Designing a minibinder for a plant histidine-containing phosphotransfer protein

The target is a histidine-containing phosphotransfer protein from flowering plants (Magnoliopsida), or possibly one domain of it.

Target sequence: MAAAALREQLNALLSSMFASGLVDEQFQQLQMLQEDGGTPGFVAEVVTLFCDDADRIISELAALLDQPIVDFDKVDAYVHQLKGSSASVGAQKVKFTCMQFRQLCQDKNRDGCIMALAVVRNEFYDLRNKFQTMLQLEQQIQAQQ

Starting binder sequence: MSGGAREEEIEAALERLKREEPVLAIVFAEFARALRMEEAGIDPEKNRRNAEKVAEFLRENAEDFEEVREVVNQ

Backbone model:
Amino acid sequence: MAAAALREQLNALLSSMFASGLVDEQFQQLQMLQEDGGTPGFVAEVVTLFCDDADRIISELAALLDQPIVDFDKVDAYVHQLKGSSASVGAQKVKFTCMQFRQLCQDKNRDGCIMALAVVRNEFYDLRNKFQTMLQLEQQIQAQQ
Amino acid sequence: MSGGAREEEIEAALERLKREEPVLAIVFAEFARALRMEEAGIDPEKNRRNAEKVAEFLRENAEDFEEVREVVNQ
Repeated sequence: MAAAALREQLNALLSSMFASGLVDEQFQQLQMLQEDGGTPGFVAEVVTLFCDDADRIISELAALLDQPIVDFDKVDAYVHQLKGSSASVGAQKVKFTCMQFRQLCQDKNRDGCIMALAVVRNEFYDLRNKFQTMLQLEQQIQAQQ
Repeated sequence: MSGGAREEEIEAALERLKREEPVLAIVFAEFARALRMEEAGIDPEKNRRNAEKVAEFLRENAEDFEEVREVVNQ
């Protein structure tokens, strides 16, 4: 009874994330790996690591861009890592903004990089909040079973 | 044990992934786990299928990682 309502909430959340482009088909492929005989909690582990890693990378990027002389090679390396992780988890918006961010690094455009970081941070916070809600709903569903 | 050299390759691929693509490191660990369970005879048909599904994901998403390709294509 309660589990059915929670599943409807979870499905609605997932549908909204796909419809808004926060996640793409890559995320669906991760879900299918878990559903088709994969380890229980596999998606939760992937999502948790992605969020922790993205948080750390964004903090490092902010510190690098705050320096009087910006080391754009280091900035680019961190953005490249975040782009890769976003592509693998299916975080479409973050991935696309990282692609633009890398171009700004190559142009050594400090102000452009600062603006791109703000966009990435906002897109990531939106995604992280949705992922956290998804995990909470999954835990509540597990607790009813 | 029969997997000595392969285990070294798995550990090397895992180490590189942890540094450069941590999300893929989790996916690769899932592959390695299924492979080890198959080799141990634990639900070997199921774990072979699981390992192959994860290997396919890795082939599509870890193209730039030769160490991963070498392990999943064996």

Every structure and every effect on binding described here is computed, not measured.

What happens with Arg33Gln in the binder's second helix, where the arginine hydrogen-bonds to the target's Thr39? This candidate is predicted to bind worse than the starting design. Glutamine only grazes Thr39, probably because it is too short to make the same bond, although the binder's Glu30 now packs against that threonine. Arg33 stays.

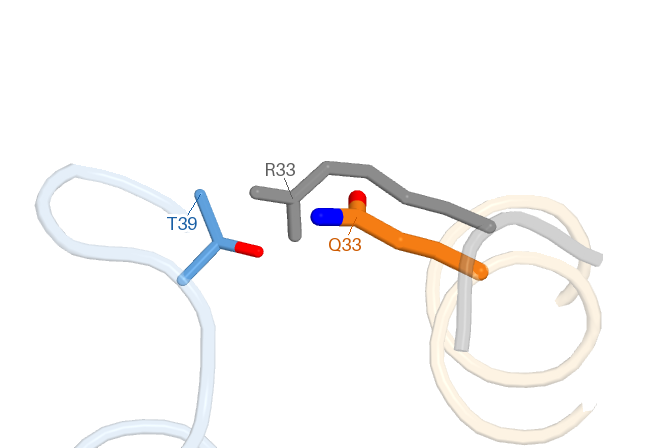
Arg33Gln is shown beside the target's Thr39, with the old side chain in gray, the new one in orange and the target's residues in blue. These views use one predicted model apiece and draw its polar contacts as dashes; a bond that most other predictions lack is treated as absent in the text.

How does the binder respond to Glu20Ile, Glu30Arg and Asn61Phe together? Glu20, in the first helix, brushes the target's Gln81. Glu30, in the second, hydrogen-bonds to the target's Thr39 and rests on its Phe42, while Asn61, in the third, hydrogen-bonds to its Gln26.

Predicted binding is essentially unchanged, and none of these substitutions is kept. Ile20 makes no lasting contact. Arg30 still engages Thr39 and Phe42 and also bonds to the backbone of the target's Leu33, and Phe61 lies against the target's Gln26, Ala87 and Ser88. However, the binder's Arg33 and Asn50 lose their hydrogen bonds to the target, so gains and losses may cancel.

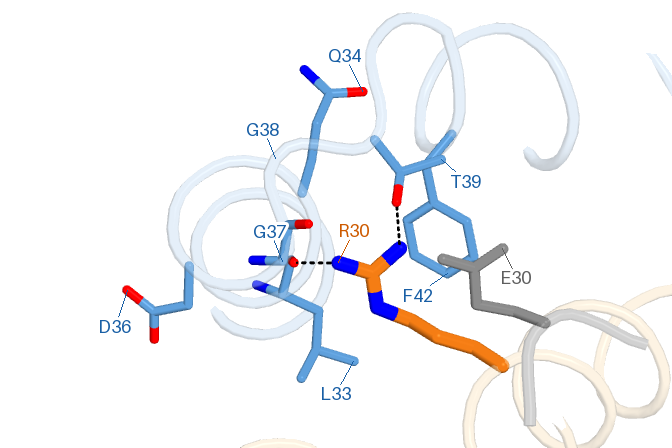
Glu30Arg is shown with target residues including Leu33, Thr39 and Phe42.

Does it matter if Glu20, with its faint touch on the target's Gln81, is shortened by Glu20Asp? The substitution is predicted to be harmless, with no real benefit. Aspartate brushes Gln81 just as lightly, which suggests that this position contributes little. The starting design stands.

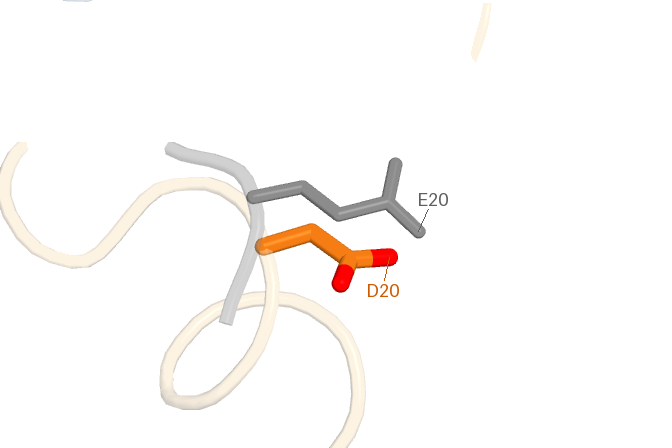
Glu20Asp is shown, with no target residue near enough to draw.

What about Asn50His in the third helix, where asparagine sits against the target's Gly37 and hydrogen-bonds to its backbone? This candidate is expected to be a stronger binder and becomes the best design so far. Histidine packs against the target's Leu33, Gly37 and Gly38 and bonds to the backbone of Asp36, while the binder's Glu30 gains a contact with Gly38. Glycines leave the backbone exposed, so a flat ring that can also hydrogen-bond plausibly suits this loop.

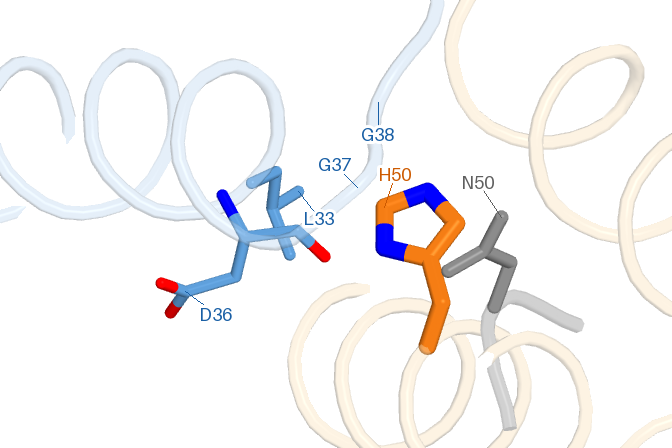
Asn50His is shown with the target's Leu33, Asp36, Gly37 and Gly38.

Is anything at stake in Leu14Ala, which trims a first-helix residue that has no stable contact with the target? Predicted binding stays about the same. Alanine makes no contact either, and the loss of the contact between the binder's Glu30 and the target's Gly38 appears to cost little. Leu14 is retained.

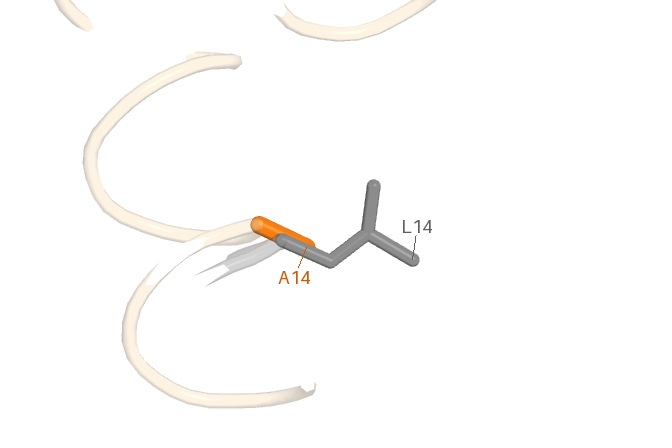
Leu14Ala is shown, with no target residue within drawing range.

Where does Asn61Leu lead, given that the asparagine hydrogen-bonds to the target's Gln26? It is expected to hurt and is set aside. Leucine packs against the target's Gln26, Ala87 and Ser88 but cannot make that bond, and the new packing may not repay the loss. Phenylalanine also gave up the bond earlier, but its larger ring or the accompanying substitutions could have compensated.

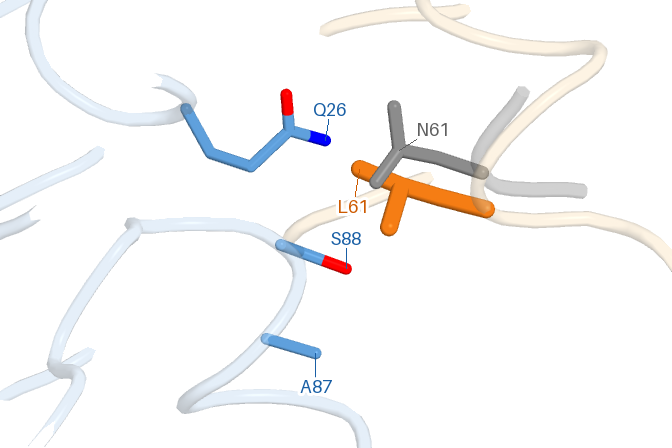
Asn61Leu is shown with the target's Gln26, Ala87 and Ser88.

What comes of combining His50Leu, Val54Ile and Asp64Asn? His50 covers the target's Leu33, Gly37 and Gly38 and bonds to the Asp36 backbone. Val54, also in the third helix, touches the target's Leu33, and Asp64 lies in a loop with no persistent contact.

The candidate is predicted to bind worse than the best design so far and is dropped. Leu50 keeps only the contact with Leu33, while Ile54 and Asn64 behave much like the residues they replace. Losing histidine's hold on the target loop is the likeliest cause, though the combination cannot prove it.

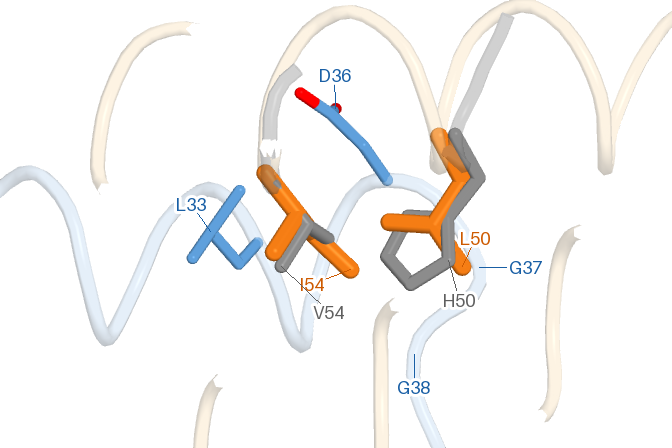
His50Leu and Val54Ile are shown with the target's Leu33, Asp36, Gly37 and Gly38.

How much changes with Glu30Gly? The glutamate packs against the target's Gly38 and Phe42 and hydrogen-bonds to both the backbone and the side chain of Thr39. Predicted binding is sharply reduced, so Glu30 stays. Glycine holds none of these contacts and may also loosen the binder's helix. Since arginine was tolerated here amid other substitutions, a long side chain that can hydrogen-bond seems to matter more than a negative charge.

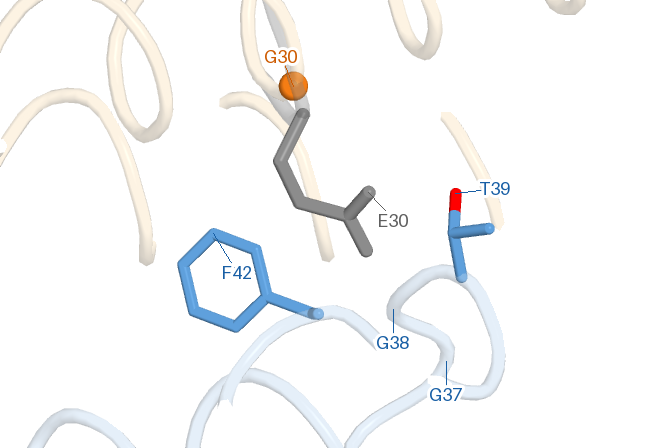
Glu30Gly is shown with the target's Gly37, Gly38, Thr39 and Phe42.

What does an extra carbon do in Val27Ile, where the second-helix valine rests on the target's Phe42? It is predicted to be harmless but no improvement, and is not adopted. Isoleucine keeps Phe42 and reaches the target's Leu30, while the binder's Glu21 and Val23 pick up contacts with the target's Ser85. Either hydrophobic residue seems to fit, and more contacts need not mean better predicted binding.

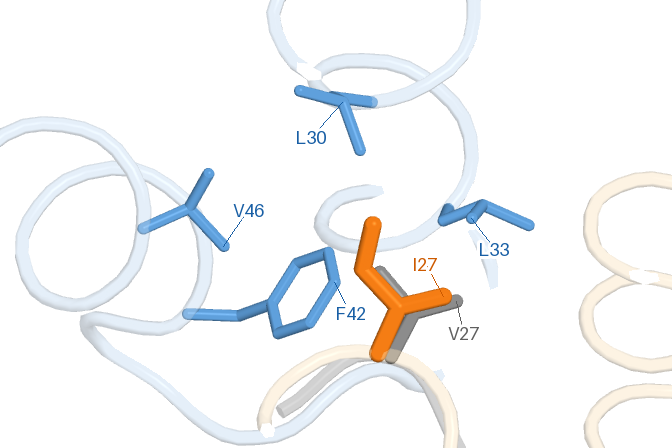
Val27Ile is shown with the target's Leu30, Leu33, Phe42 and Val46.

And Ile26Met, one residue earlier, where isoleucine nestles against the target's Phe42, Glu45, Val46 and Leu49? This candidate is expected to be a weaker binder, so Ile26 remains. Methionine keeps the other contacts but loses Phe42. A branched side chain probably fills this largely hydrophobic patch better than a slender, flexible one.

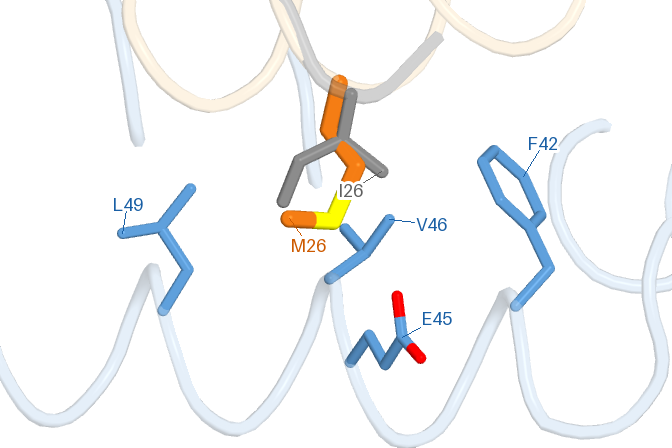
Ile26Met is shown with the target's Phe42, Glu45, Val46 and Leu49.

The third helix's Lys53 forms a salt bridge with the target's Asp36, so what follows from Lys53Arg? Predicted binding hardly moves. Arginine preserves the bridge and packs against Asp36, suggesting that either positive residue can serve. Lysine is kept.

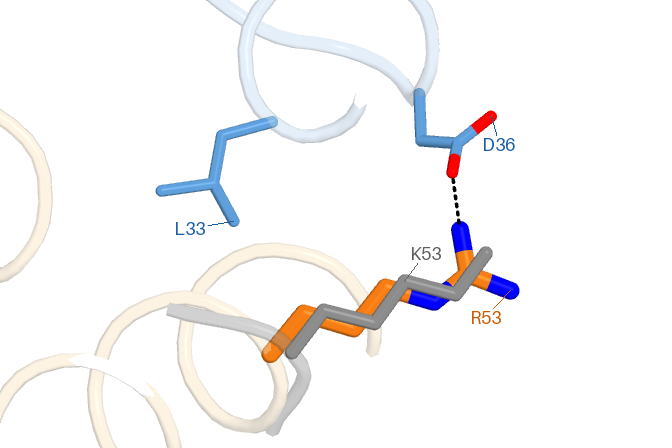
Lys53Arg is shown with the target's Leu33 and Asp36.

What is the effect of Leu24Asn in the second helix, where leucine leans on the target's Ser88? The substitution is predicted to be harmful and is discarded. Asparagine hydrogen-bonds to Ser88, and nearby packing shifts, with the binder's Val23 moving from that serine to Ser85. Because asparagine must give up bonds to water to make this one, it may gain less than leucine does by simple packing.

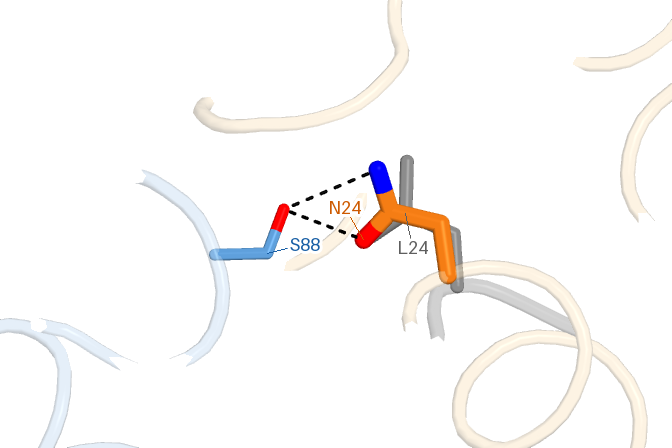
Leu24Asn is shown beside the target's Ser88.

What if Asn47, a third-helix residue with no lasting target contact, undergoes Asn47Tyr? This is expected to help, and the candidate becomes the best design so far. Tyrosine lies against the target's Gly37, and neighbouring bonds rearrange. The binder's His50 switches from the backbone of Asp36 to that of Gly37, and its Lys53 trades the salt bridge for bonds to the backbone of the target's Met32 and Glu35. Another flat ring on the glycine-rich loop may explain the gain, with the rearrangement perhaps contributing.

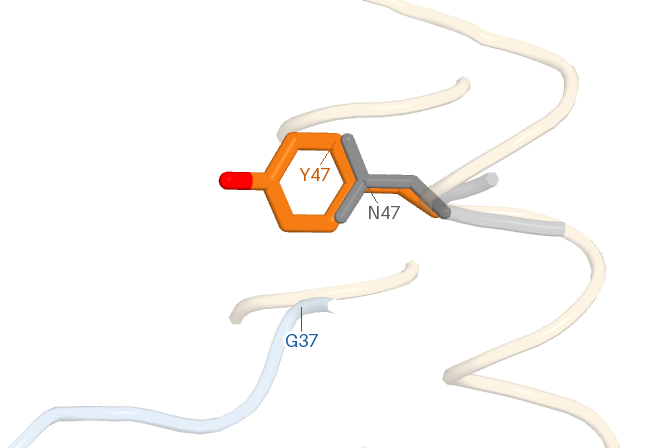
Asn47Tyr is shown beside the target's Gly37.

How do Glu21Gln, Asp43Glu and Asp64Glu fare as a set? All sit in binder loops, where Glu21 touches the target's Gly84 and neither aspartate has a stable contact. Predicted binding is improved, and all three are carried forward in the best design so far.

Gln21 keeps Gly84 and hydrogen-bonds to the backbone of the target's Gln81 and Ser85. Glu64 bonds to the target's His80, while Glu43 makes no steady contact. Elsewhere, the binder's Val23 gains the target's Ser85 and its Val27 loses Phe42. Glutamine's amide can donate hydrogen bonds, and glutamate reaches farther than aspartate or asparagine. Either could help, but no single substitution can be credited.

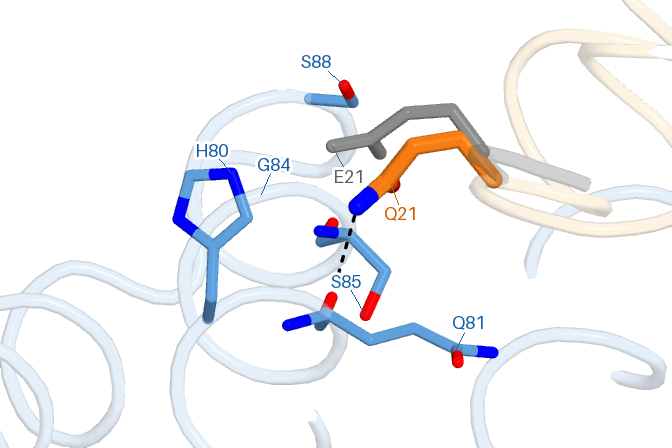
Glu21Gln is shown with the target's His80, Gln81, Gly84, Ser85 and Ser88.

What should we expect of Glu63Pro, at a loop position that does not hold on to the target? The candidate is predicted to bind worse and is not kept. Proline makes no contact either, but the neighbouring Glu64 loses its bond to the target's His80, and the binder's Val23 and Lys53 lose contacts with Ser85 and Met32, respectively. Proline restricts the backbone and may pull Glu64 out of place.

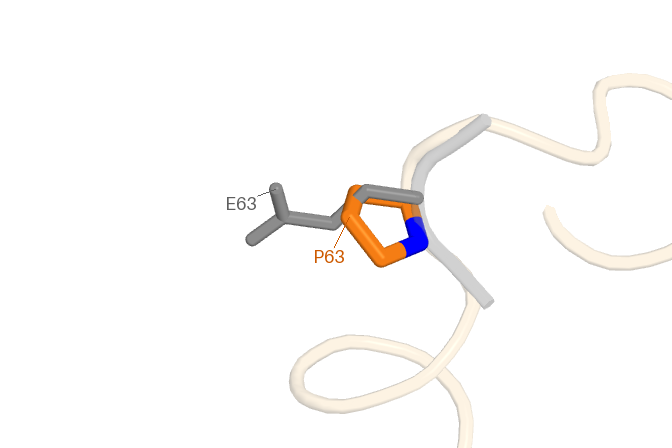
Glu63Pro is shown, with no target residue close enough to appear.

Does removing a charge with Glu60Gln matter, where the third-helix glutamate only skims the target's Gln26? Predicted binding is about the same, and Glu60 stays. Glutamine skims Gln26 too, so charge seems unimportant at this edge.

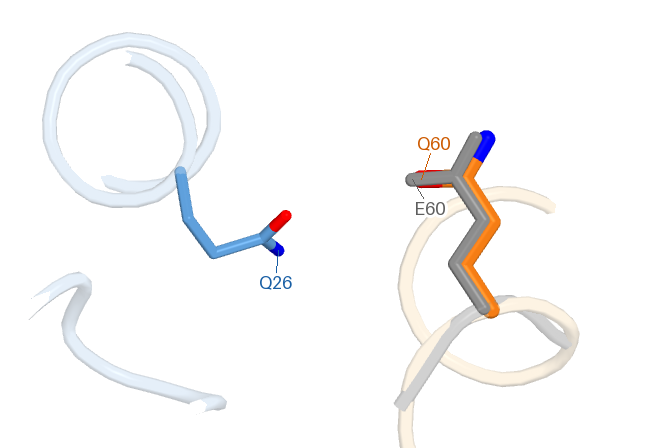
Glu60Gln is shown beside the target's Gln26.

The best design overall carries Glu21Gln, Asp43Glu, Asn47Tyr, Asn50His and Asp64Glu. It is predicted to bind far better than the starting design, and its modelled interface is a confident one.

Final binder sequence: MSGGAREEEIEAALERLKREQPVLAIVFAEFARALRMEEAGIEPEKYRRHAEKVAEFLRENAEEFEEVREVVNQ

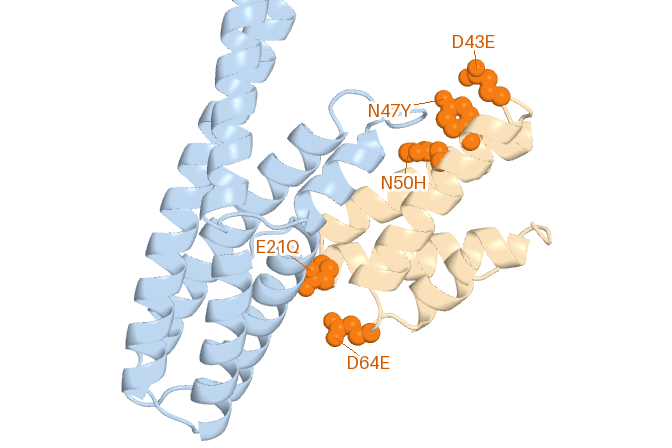
The final complex shows the target in pale blue and the binder in pale orange, with side chains that differ from the start as orange spheres.

So what does this target want? On its helices, the predictions favor hydrophobic packing, with branched Ile26 against the target's Phe42, Val46 and Leu49, and leucine retained at binder position 24. The binder's Pro22, Val23 and Phe57 also pack there, though they were never varied.

At the target's loop from Glu35 to Thr39, the predictions favor long hydrogen-bonding side chains at binder positions 30 and 33, flat rings such as Tyr47 and His50 against the glycines, and a positive residue at 53. Near the target's His80 to Ser85, they favor the binder's Gln21 and Glu64, judged only as part of a set.

The predictions argue against removing the side chain at binder position 30, shortening Arg33, and placing asparagine at 24, methionine at 26, leucine at 61, proline at 63 or, less certainly, leucine at 50.